Client: The target is a DsrE family protein from Sulfoacidibacillus: MGNTTNSKGKMGIMIVSKDEQRVKVALSLALHIQEAPEQDGVSHLEVYLFAEATDLIDHASDEIKQMISELISRGVMVGACKNLVDAYHVHEKAIALNLQVSGANATLGRWANEHYVTLSF

The starting minibinder is: SSEEEQLLILRRNILLSLEKAKNEKELKRALRNQIRTQIPGEYRIITEEEVDRVLEKVREEVKGDKEKLKIVEKIRKFMKEEIKKEREKQ

Predicted starting complex, target first:
């Protein structure tokens, strides 16, 4: 086995709850994973808002918005389900938060096909 | 989301990275991740033309700040090099 330090894994974090404490844990974990030392890091990290977490687009506290902004500033894709964004009527708010609005089938399909490790909150 | 919305998001992400990155290494890491996008319905590498179009809008946002204007040109070169690297992997 060679010294292939560049073959690090990929991670997807799906947030399905609107419970503030659980959401903060998920976002804090994402930030720590993104900041991990080179030997402990991942090559790619995505966060996806789904199910009840879609409510955060309209109702997130300032602290949660700041955590999302920080992740995005570091190049982490933070996505949201197109159908739910439409159903919640929050498309403009999602764009204002710089979220990638996409279909859940496309996101989960990509995660499966590219062998992401996934966590759900 | 339309192509225009995705390029708007990219513009805003670049501006956010410019504001928050603590150093050049951090900025480059964020930008490397941003050359992949979902437009529309396809996860793909953005084009050099899309980079130029987005960065013209970024330049408008930072016009009065000579330091940031210089950084925008460095960003242009860096993103185009990353796009070329990703194309060569295919």
């Amino acid at each position: 086995m060679g010294n292939t330090t560049n073959s690090k894994g990929k991670m997807g974090i799906m947030i399905v709850s609107k419970d503030e404490q659980r959401v903060k844990v998920a976002l804090s974990l994402a930030l720590h994973i993104q900041e991990a030392p080179e030997q402990d890091g991942v090559s790619h990290l995505e966060v996806y808002l789904f199910a009840e977490a879609t409510d955060l687009i309209d109702h997130a506290s300032d602290e949660i918005k700041q955590m999302i902004s920080e992740l995005i500033s570091r190049g982490v894709m933070v996505g949201a389900c197109k159908n739910l964004v439409d159903a919640y009527h929050v498309h403009e708010k999602a764009i204002a938060l710089n979220l990638q609005v996409s279909g859940a089938n496309a996101t989960l399909g990509r995660w499966a096909n590219e062998h992401y490790v996934t966590l759900s909150f | 989301s339309s192509e225009e919305e995705q390029l708007l998001i990219l513009r805003r992400n670049i501006l956010l990275s410019l504001e928050k990155a603590k150093n050049e290494k951090e900025l480059k890491r964020a930008l490397r991740n941003q050359i992949r996008t979902q437009i529309p319905g396809e996860y793909r590498i953005i084009t050099e033309e899309e980079v130029d179009r987005v960065l013209e809008k970024v330049r408008e946002e930072v016009k009065g700040d000579k330091e940031k204007l210089k950084i925008v040109e460095k960003i242009r070169k860096f993103m185009k090099e990353e796009i070329k690297k990703e194309r060569e992997k295919q």

Consultant: The structures and binding effects here are plausible, but all are computed predictions rather than measurements.

Client: What does p.Glu5Asp + p.Ile9Val + p.Arg12Met do to the binder's first helix? Glu5 hydrogen-bonds to target His91, Ile9 rests against target Asn98, and Arg12 bonds to the target's Ile95 backbone.

Consultant: Predicted affinity is much lower, with no reliable pose. The shorter residues may fall short of their partners, and methionine cannot donate arginine's hydrogen bond.

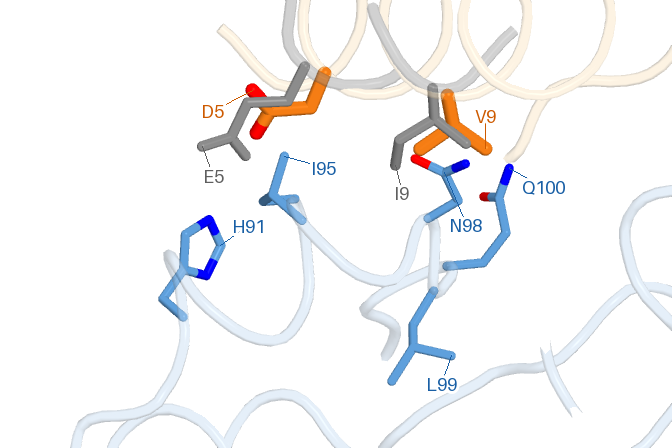
Mutations p.Ile9Val and p.Glu5Asp near target His91 and Asn98, overlaid on the earlier pose, with old side chains gray, new ones orange and target residues blue. Throughout, dashed lines are the polar contacts of just the one model drawn; some don't hold up in repeat predictions, and the text doesn't count them.

Client: And p.Arg12His + p.Asn33Leu? Besides its backbone bond, Arg12 touches target Asn98; Asn33, in the second helix, lies against target Gly75.

Consultant: This is expected to reduce affinity sharply, and the placement is uncertain. Histidine may lack the reach, while leucine could cover backbone atoms that prefer polar neighbors.

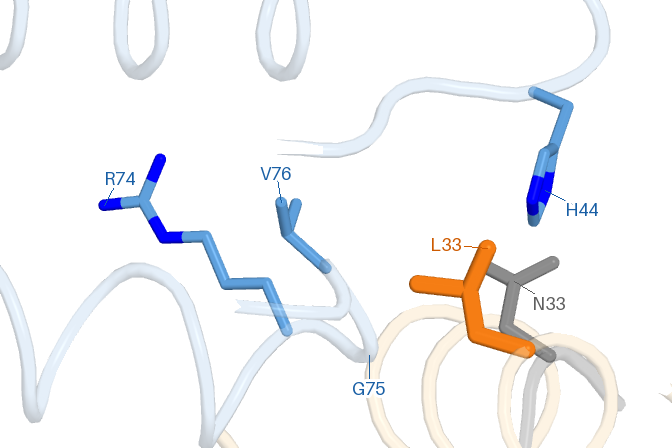
Mutation p.Asn33Leu near target Arg74 and Gly75, overlaid on the earlier pose.

Client: What about p.Asn13Asp + p.Ser17Asp? Asn13 touches target Ile72, and Ser17 bonds to the target's Ser73 backbone.

Consultant: Predicted binding is greatly reduced, and no dependable complex emerges. Aspartate cannot donate a hydrogen bond to a backbone carbonyl, and burying two charges is probably costly.

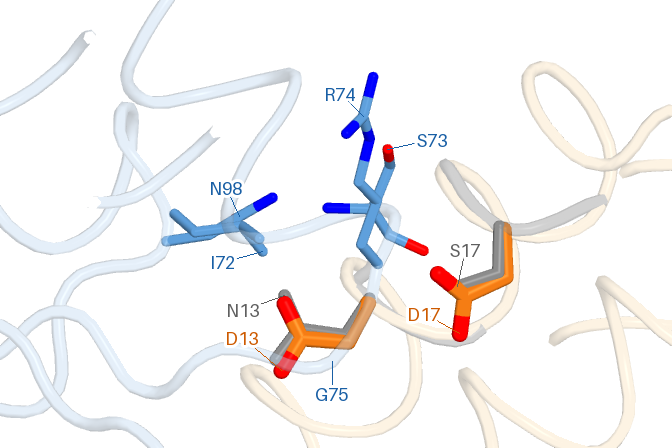
Mutations p.Asn13Asp and p.Ser17Asp near target Ile72 and Ser73, overlaid on the earlier pose.

Client: How does p.Leu8Glu + p.Leu16Ile + p.Arg36Asn fare? Leu16 sits against target Ser69, Ile72 and Ser73; Leu8 and Arg36 only graze target Ile95 and Met77, respectively.

Consultant: Predicted affinity is far lower, without a trustworthy pose. Isoleucine branches closer to the backbone and may fit poorly, though the other mutations could contribute.

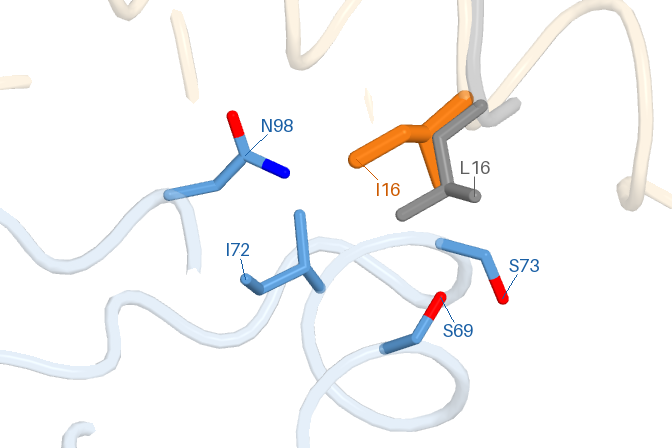
Mutation p.Leu16Ile near target Ser69, Ile72 and Ser73.

Client: What happens with p.Asn33Asp + p.Pro40Asn + p.Glu42Asn? Asn33 touches target Gly75; the others make no lasting contact.

Consultant: Predicted binding is improved, so this becomes the current lead. Asp33 adds a hydrogen bond to target Gln34. Asn40 bonds to target Lys10, touches target His44 and uses its backbone to bond to target Arg110; Asn42 stays free. The pose shifts, connecting binder Gln34 and Arg36 to the target backbone while Glu5 and Gln6 lose their bonds. The new polar network probably helps, but no single mutation can be credited.

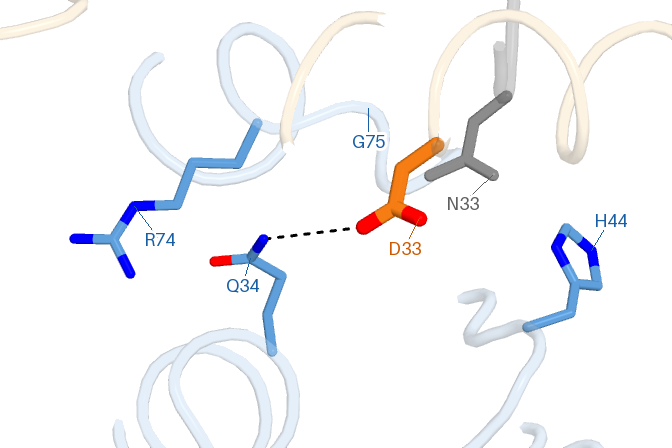
Mutation p.Asn33Asp near target Gln34 and Gly75.

Client: From there, what about p.Leu16Gln + p.Lys20Trp? Leu16 contacts target Ile72 and Ser73, and Lys20 lies along target Ser69, Glu70 and Ser73.

Consultant: Predicted affinity is much lower, and the pose is unresolved. Glutamine weakens a nonpolar contact, and bulky tryptophan removes a positive charge beside target Glu70; either might be responsible.

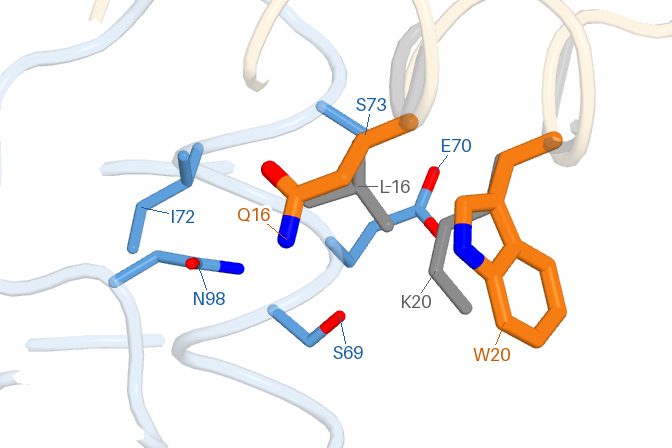
Mutations p.Lys20Trp and p.Leu16Gln near target Glu70 and Ile72, overlaid on the earlier pose.

Client: And p.Leu16His + p.Ser17Thr + p.Asn40Trp? Leu16 and Ser17 meet the target around Ser73, while Asn40 engages target Lys10, His44 and Arg110.

Consultant: These are expected to reduce affinity greatly, leaving no credible pose. Histidine is more polar than leucine, and threonine and tryptophan may crowd their sites.

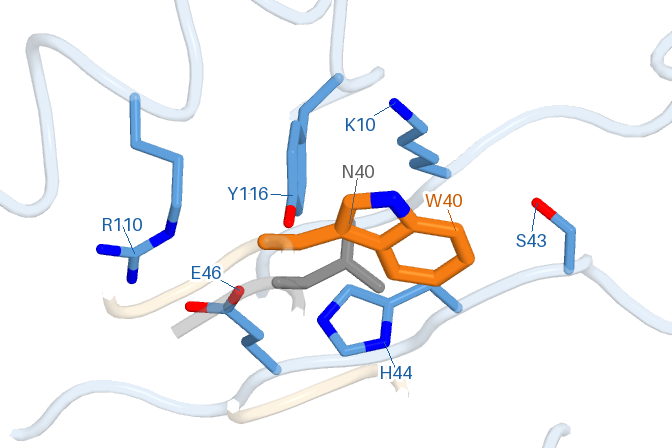
Mutation p.Asn40Trp near target Lys10, His44 and Arg110.

Client: What of p.Arg11Ser + p.Thr37Ser + p.Val51Leu? Only Thr37 has steady contacts, bonding to the target's Gly75 backbone and touching its Met77.

Consultant: Predicted affinity is higher, and all three carry into the current lead. Ser37 keeps the backbone bond without the Met77 contact, while Ser11 and Leu51 stay off the target. The contacts do not explain the gain.

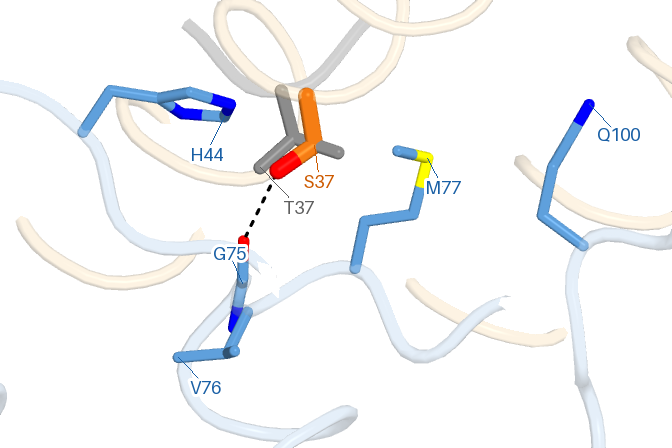
Mutation p.Thr37Ser near target Gly75 and Met77.

Client: How about p.Arg12Thr + p.Asp33Ile + p.Gln90Ser? Arg12 bonds to target Ile95 and Asn98, Asp33 touches target Gly75, and Gln90 has no regular partner.

Consultant: Predicted binding is strongly reduced, with no convincing placement. As in earlier designs, shortening residue 12 or making residue 33 nonpolar may be the cause.

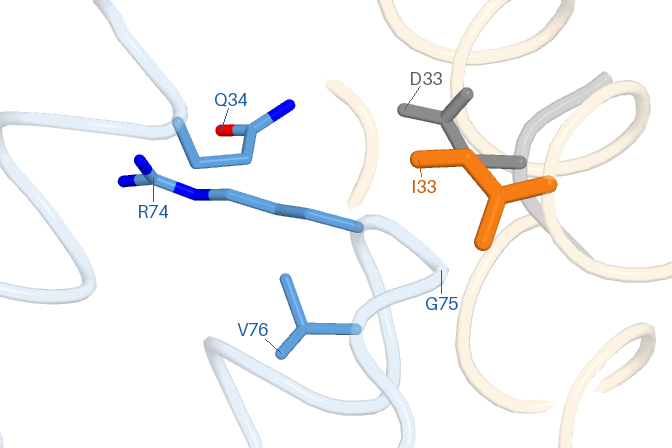
Mutation p.Asp33Ile near target Gln34 and Gly75, overlaid on the earlier pose.

Client: And p.Asn13His + p.Arg36Leu? Asn13 touches target Ile72; Arg36 bonds to the target's Ser43 backbone.

Consultant: Predicted affinity is far lower. His13 keeps its contact and adds a bond to the target's Asn98 backbone, but Leu36 merely brushes target His44. The pose shifts and Ser37 loses its bond, so weaker anchoring of the second helix probably outweighs the addition.

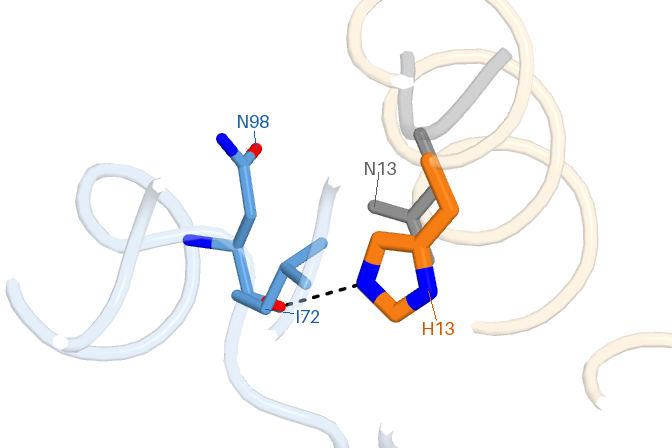
Mutation p.Asn13His near target Ile72 and Asn98.

Client: What about p.Glu5Asn + p.Gln6Thr + p.Leu16Gln? Here only Leu16 has persistent contacts, with target Ser69, Ile72 and Ser73.

Consultant: This is expected to reduce affinity substantially, and no reliable pose appears. Losing leucine's nonpolar fit is the likeliest explanation.

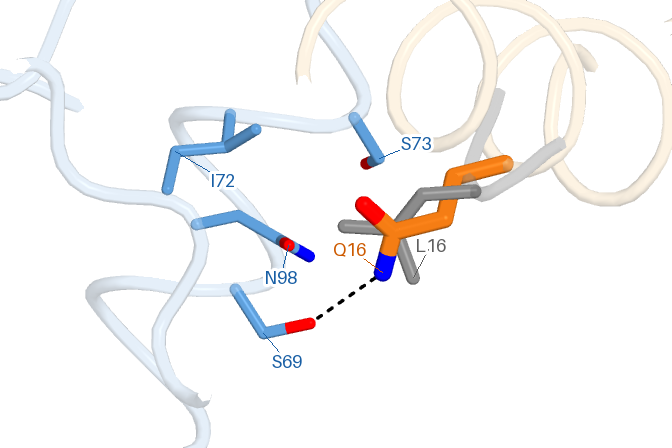
Mutation p.Leu16Gln near target Ser69, Ile72 and Ser73.

Client: What does p.Ile45Val + p.Glu50Phe do? These sit in a loop and the third helix, neither in steady contact with the target.

Consultant: The pair is expected to enhance affinity and joins the current lead. Neither new residue engages the target, yet binder Gln6, Asp33 and Asn42 gain bonds to target Gln100, Gln34 and Ser102, respectively, while Tyr43 leaves target Arg110. The effect is presumably indirect, perhaps through loop positioning.

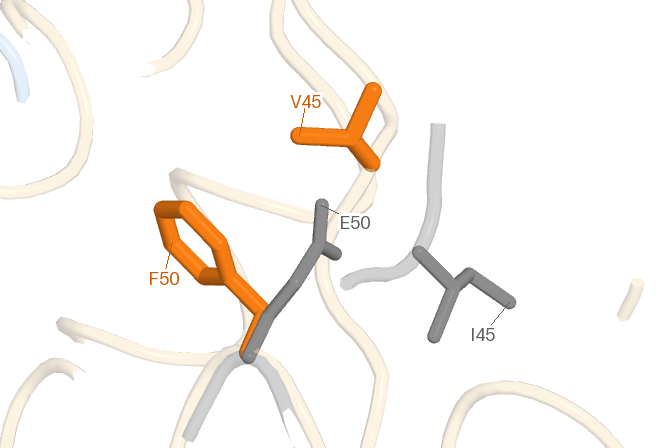
Mutations p.Ile45Val and p.Glu50Phe, with the old binder overlaid on the new pose and no target residue close enough to draw.

Client: And p.Ser1Gln + p.Arg29Met + p.Arg44Gln? Ser1 is free, Arg29 bonds to the target backbone at Gln34 and Ala36, and Arg44 forms a salt bridge with target Glu114 near the like-charged target Arg110.

Consultant: Predicted binding is greatly reduced. Gln1 reaches target Gln100 and Val101, but Met29 and Gln44 disengage, and Asn42 loses its bonds to target Ser102, Thr107 and Arg110. The arginines probably provide anchoring that a terminal contact cannot replace.

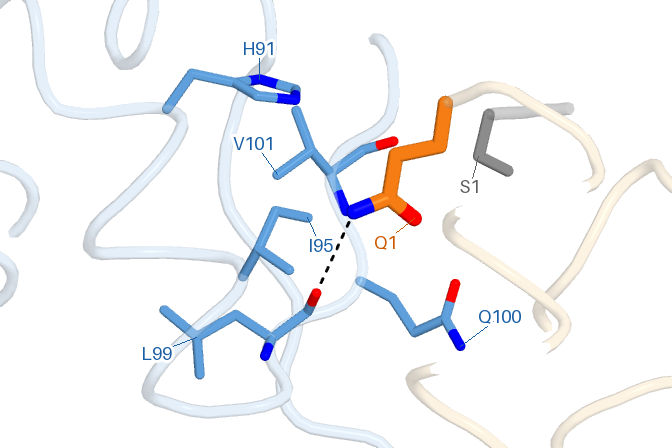
Mutation p.Ser1Gln near target Gln100 and Val101.

Client: What about p.Ala30Leu + p.Ser37Val? Ala30 touches target Arg74, and Ser37 bonds to the target's Gly75 backbone.

Consultant: Predicted affinity is much lower, with the placement in doubt. Leucine may be too large, and valine lacks the hydroxyl that serine and threonine both offer.

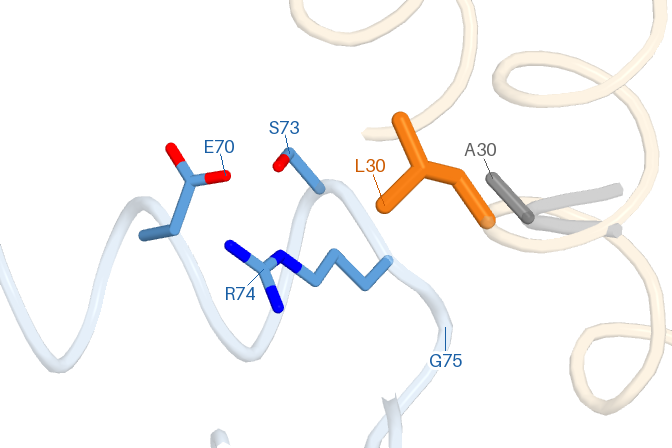
Mutation p.Ala30Leu near target Arg74, overlaid on the earlier pose.

Client: And p.Asp33Asn + p.Arg36Lys? Asp33 bonds to target Gln34 beside target Gly75, and Arg36 to the target's Ser43 backbone.

Consultant: Predicted binding is essentially unchanged, so the current lead stays. Asn33 bonds to the target's Arg74 backbone instead, and Lys36 preserves the Ser43 bond. Similar size and polarity apparently suffice.

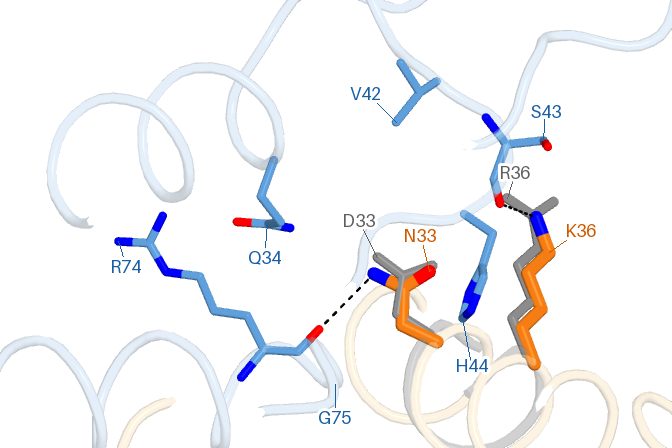
Mutations p.Asp33Asn and p.Arg36Lys near target Gln34, Ser43 and Arg74.

Client: How does p.Asp33Asn + p.Gln34Tyr + p.Asn40Ala compare? Asp33 bonds to target Gln34, binder Gln34 to the target's Ile72 backbone, and Asn40 to target Lys10 and Arg110.

Consultant: Predicted affinity is far lower. Asn33 and Tyr34 both bond to the target backbone, but Ala40 only skims target Arg110, and Arg29 and Ser37 lose bonds too. Since Asn33 was tolerated before, suspicion falls on alanine's missing amide or tyrosine's bulk.

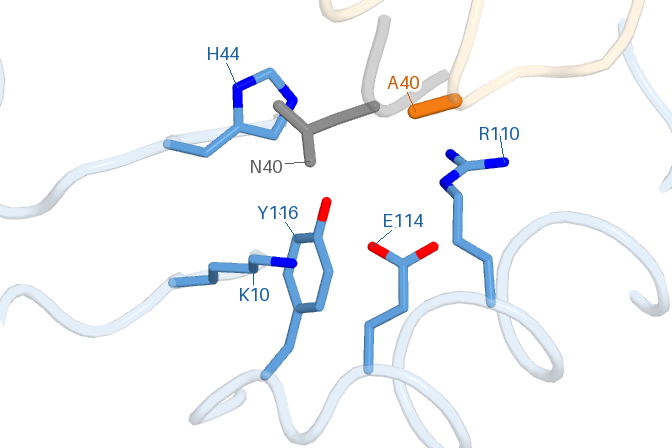
Mutation p.Asn40Ala near target Lys10, His44 and Arg110.

Client: What about p.Gln6Asn + p.Arg29Phe + p.Arg36Lys? Gln6 bonds to target Gln100, and the arginines to the target backbone at Gln34, Ala36 and Ser43.

Consultant: These are expected to reduce affinity sharply. Lys36 keeps its bond, but Asn6 and Phe29 hardly reach the target, and Asp33 and Asn42 lose bonds. Like methionine, phenylalanine cannot donate arginine's hydrogen bonds, which probably matters, as may the shorter Asn6.

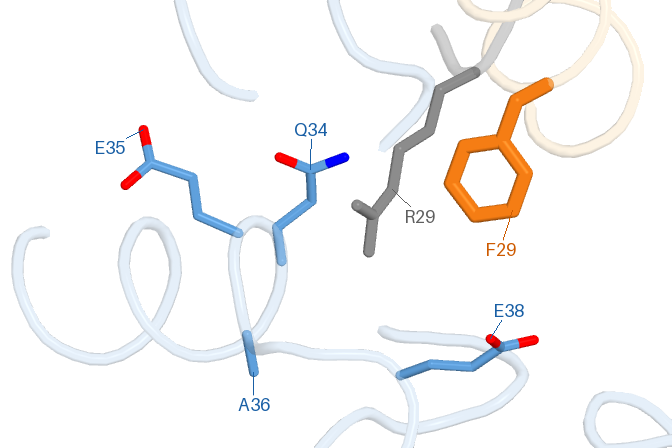
Mutation p.Arg29Phe near target Gln34, Glu35 and Ala36.

Client: Which design is best overall?

Consultant: The current lead, carrying p.Arg11Ser + p.Asn33Asp + p.Thr37Ser + p.Pro40Asn + p.Glu42Asn + p.Ile45Val + p.Glu50Phe + p.Val51Leu. Its interface is confidently modelled, and its predicted affinity is much higher than at the start: SSEEEQLLILSRNILLSLEKAKNEKELKRALRDQIRSQINGNYRVITEEFLDRVLEKVREEVKGDKEKLKIVEKIRKFMKEEIKKEREKQ

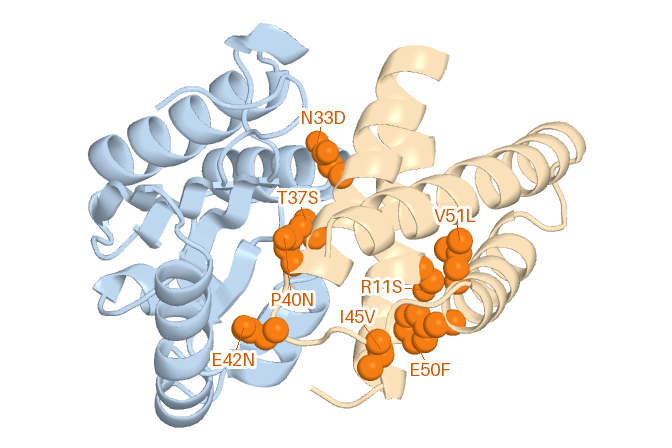
The whole final complex, with the target pale blue, the binder pale orange and side chains differing from the start as orange spheres.

Client: So what does this target want from a binder?

Consultant: The predictions favor hydrogen bonds to its exposed backbone around a small nonpolar contact, although mutations always came in groups, so individual roles are inferred. In the binder's first helix, they favor Leu16 against target Ile72 and Ser73, a long donor in Arg12, compact polar Asn13 and Ser17, and Lys20 near target Glu70.

In the second helix, they favor Arg29, a small Ala30, aspartate or asparagine at 33, Gln34, arginine or lysine at 36, a hydroxyl at 37, and Asn40 facing target Lys10. In the following loop, Asn42 bonds to target Ser102, Thr107 and Arg110, and Arg44 pairs with target Glu114. The predictions argue against replacing Leu16, putting nonpolar residues in place of hydrogen-bonding ones, or adding bulk or buried charge along the target's Ile72 to Gly75 stretch.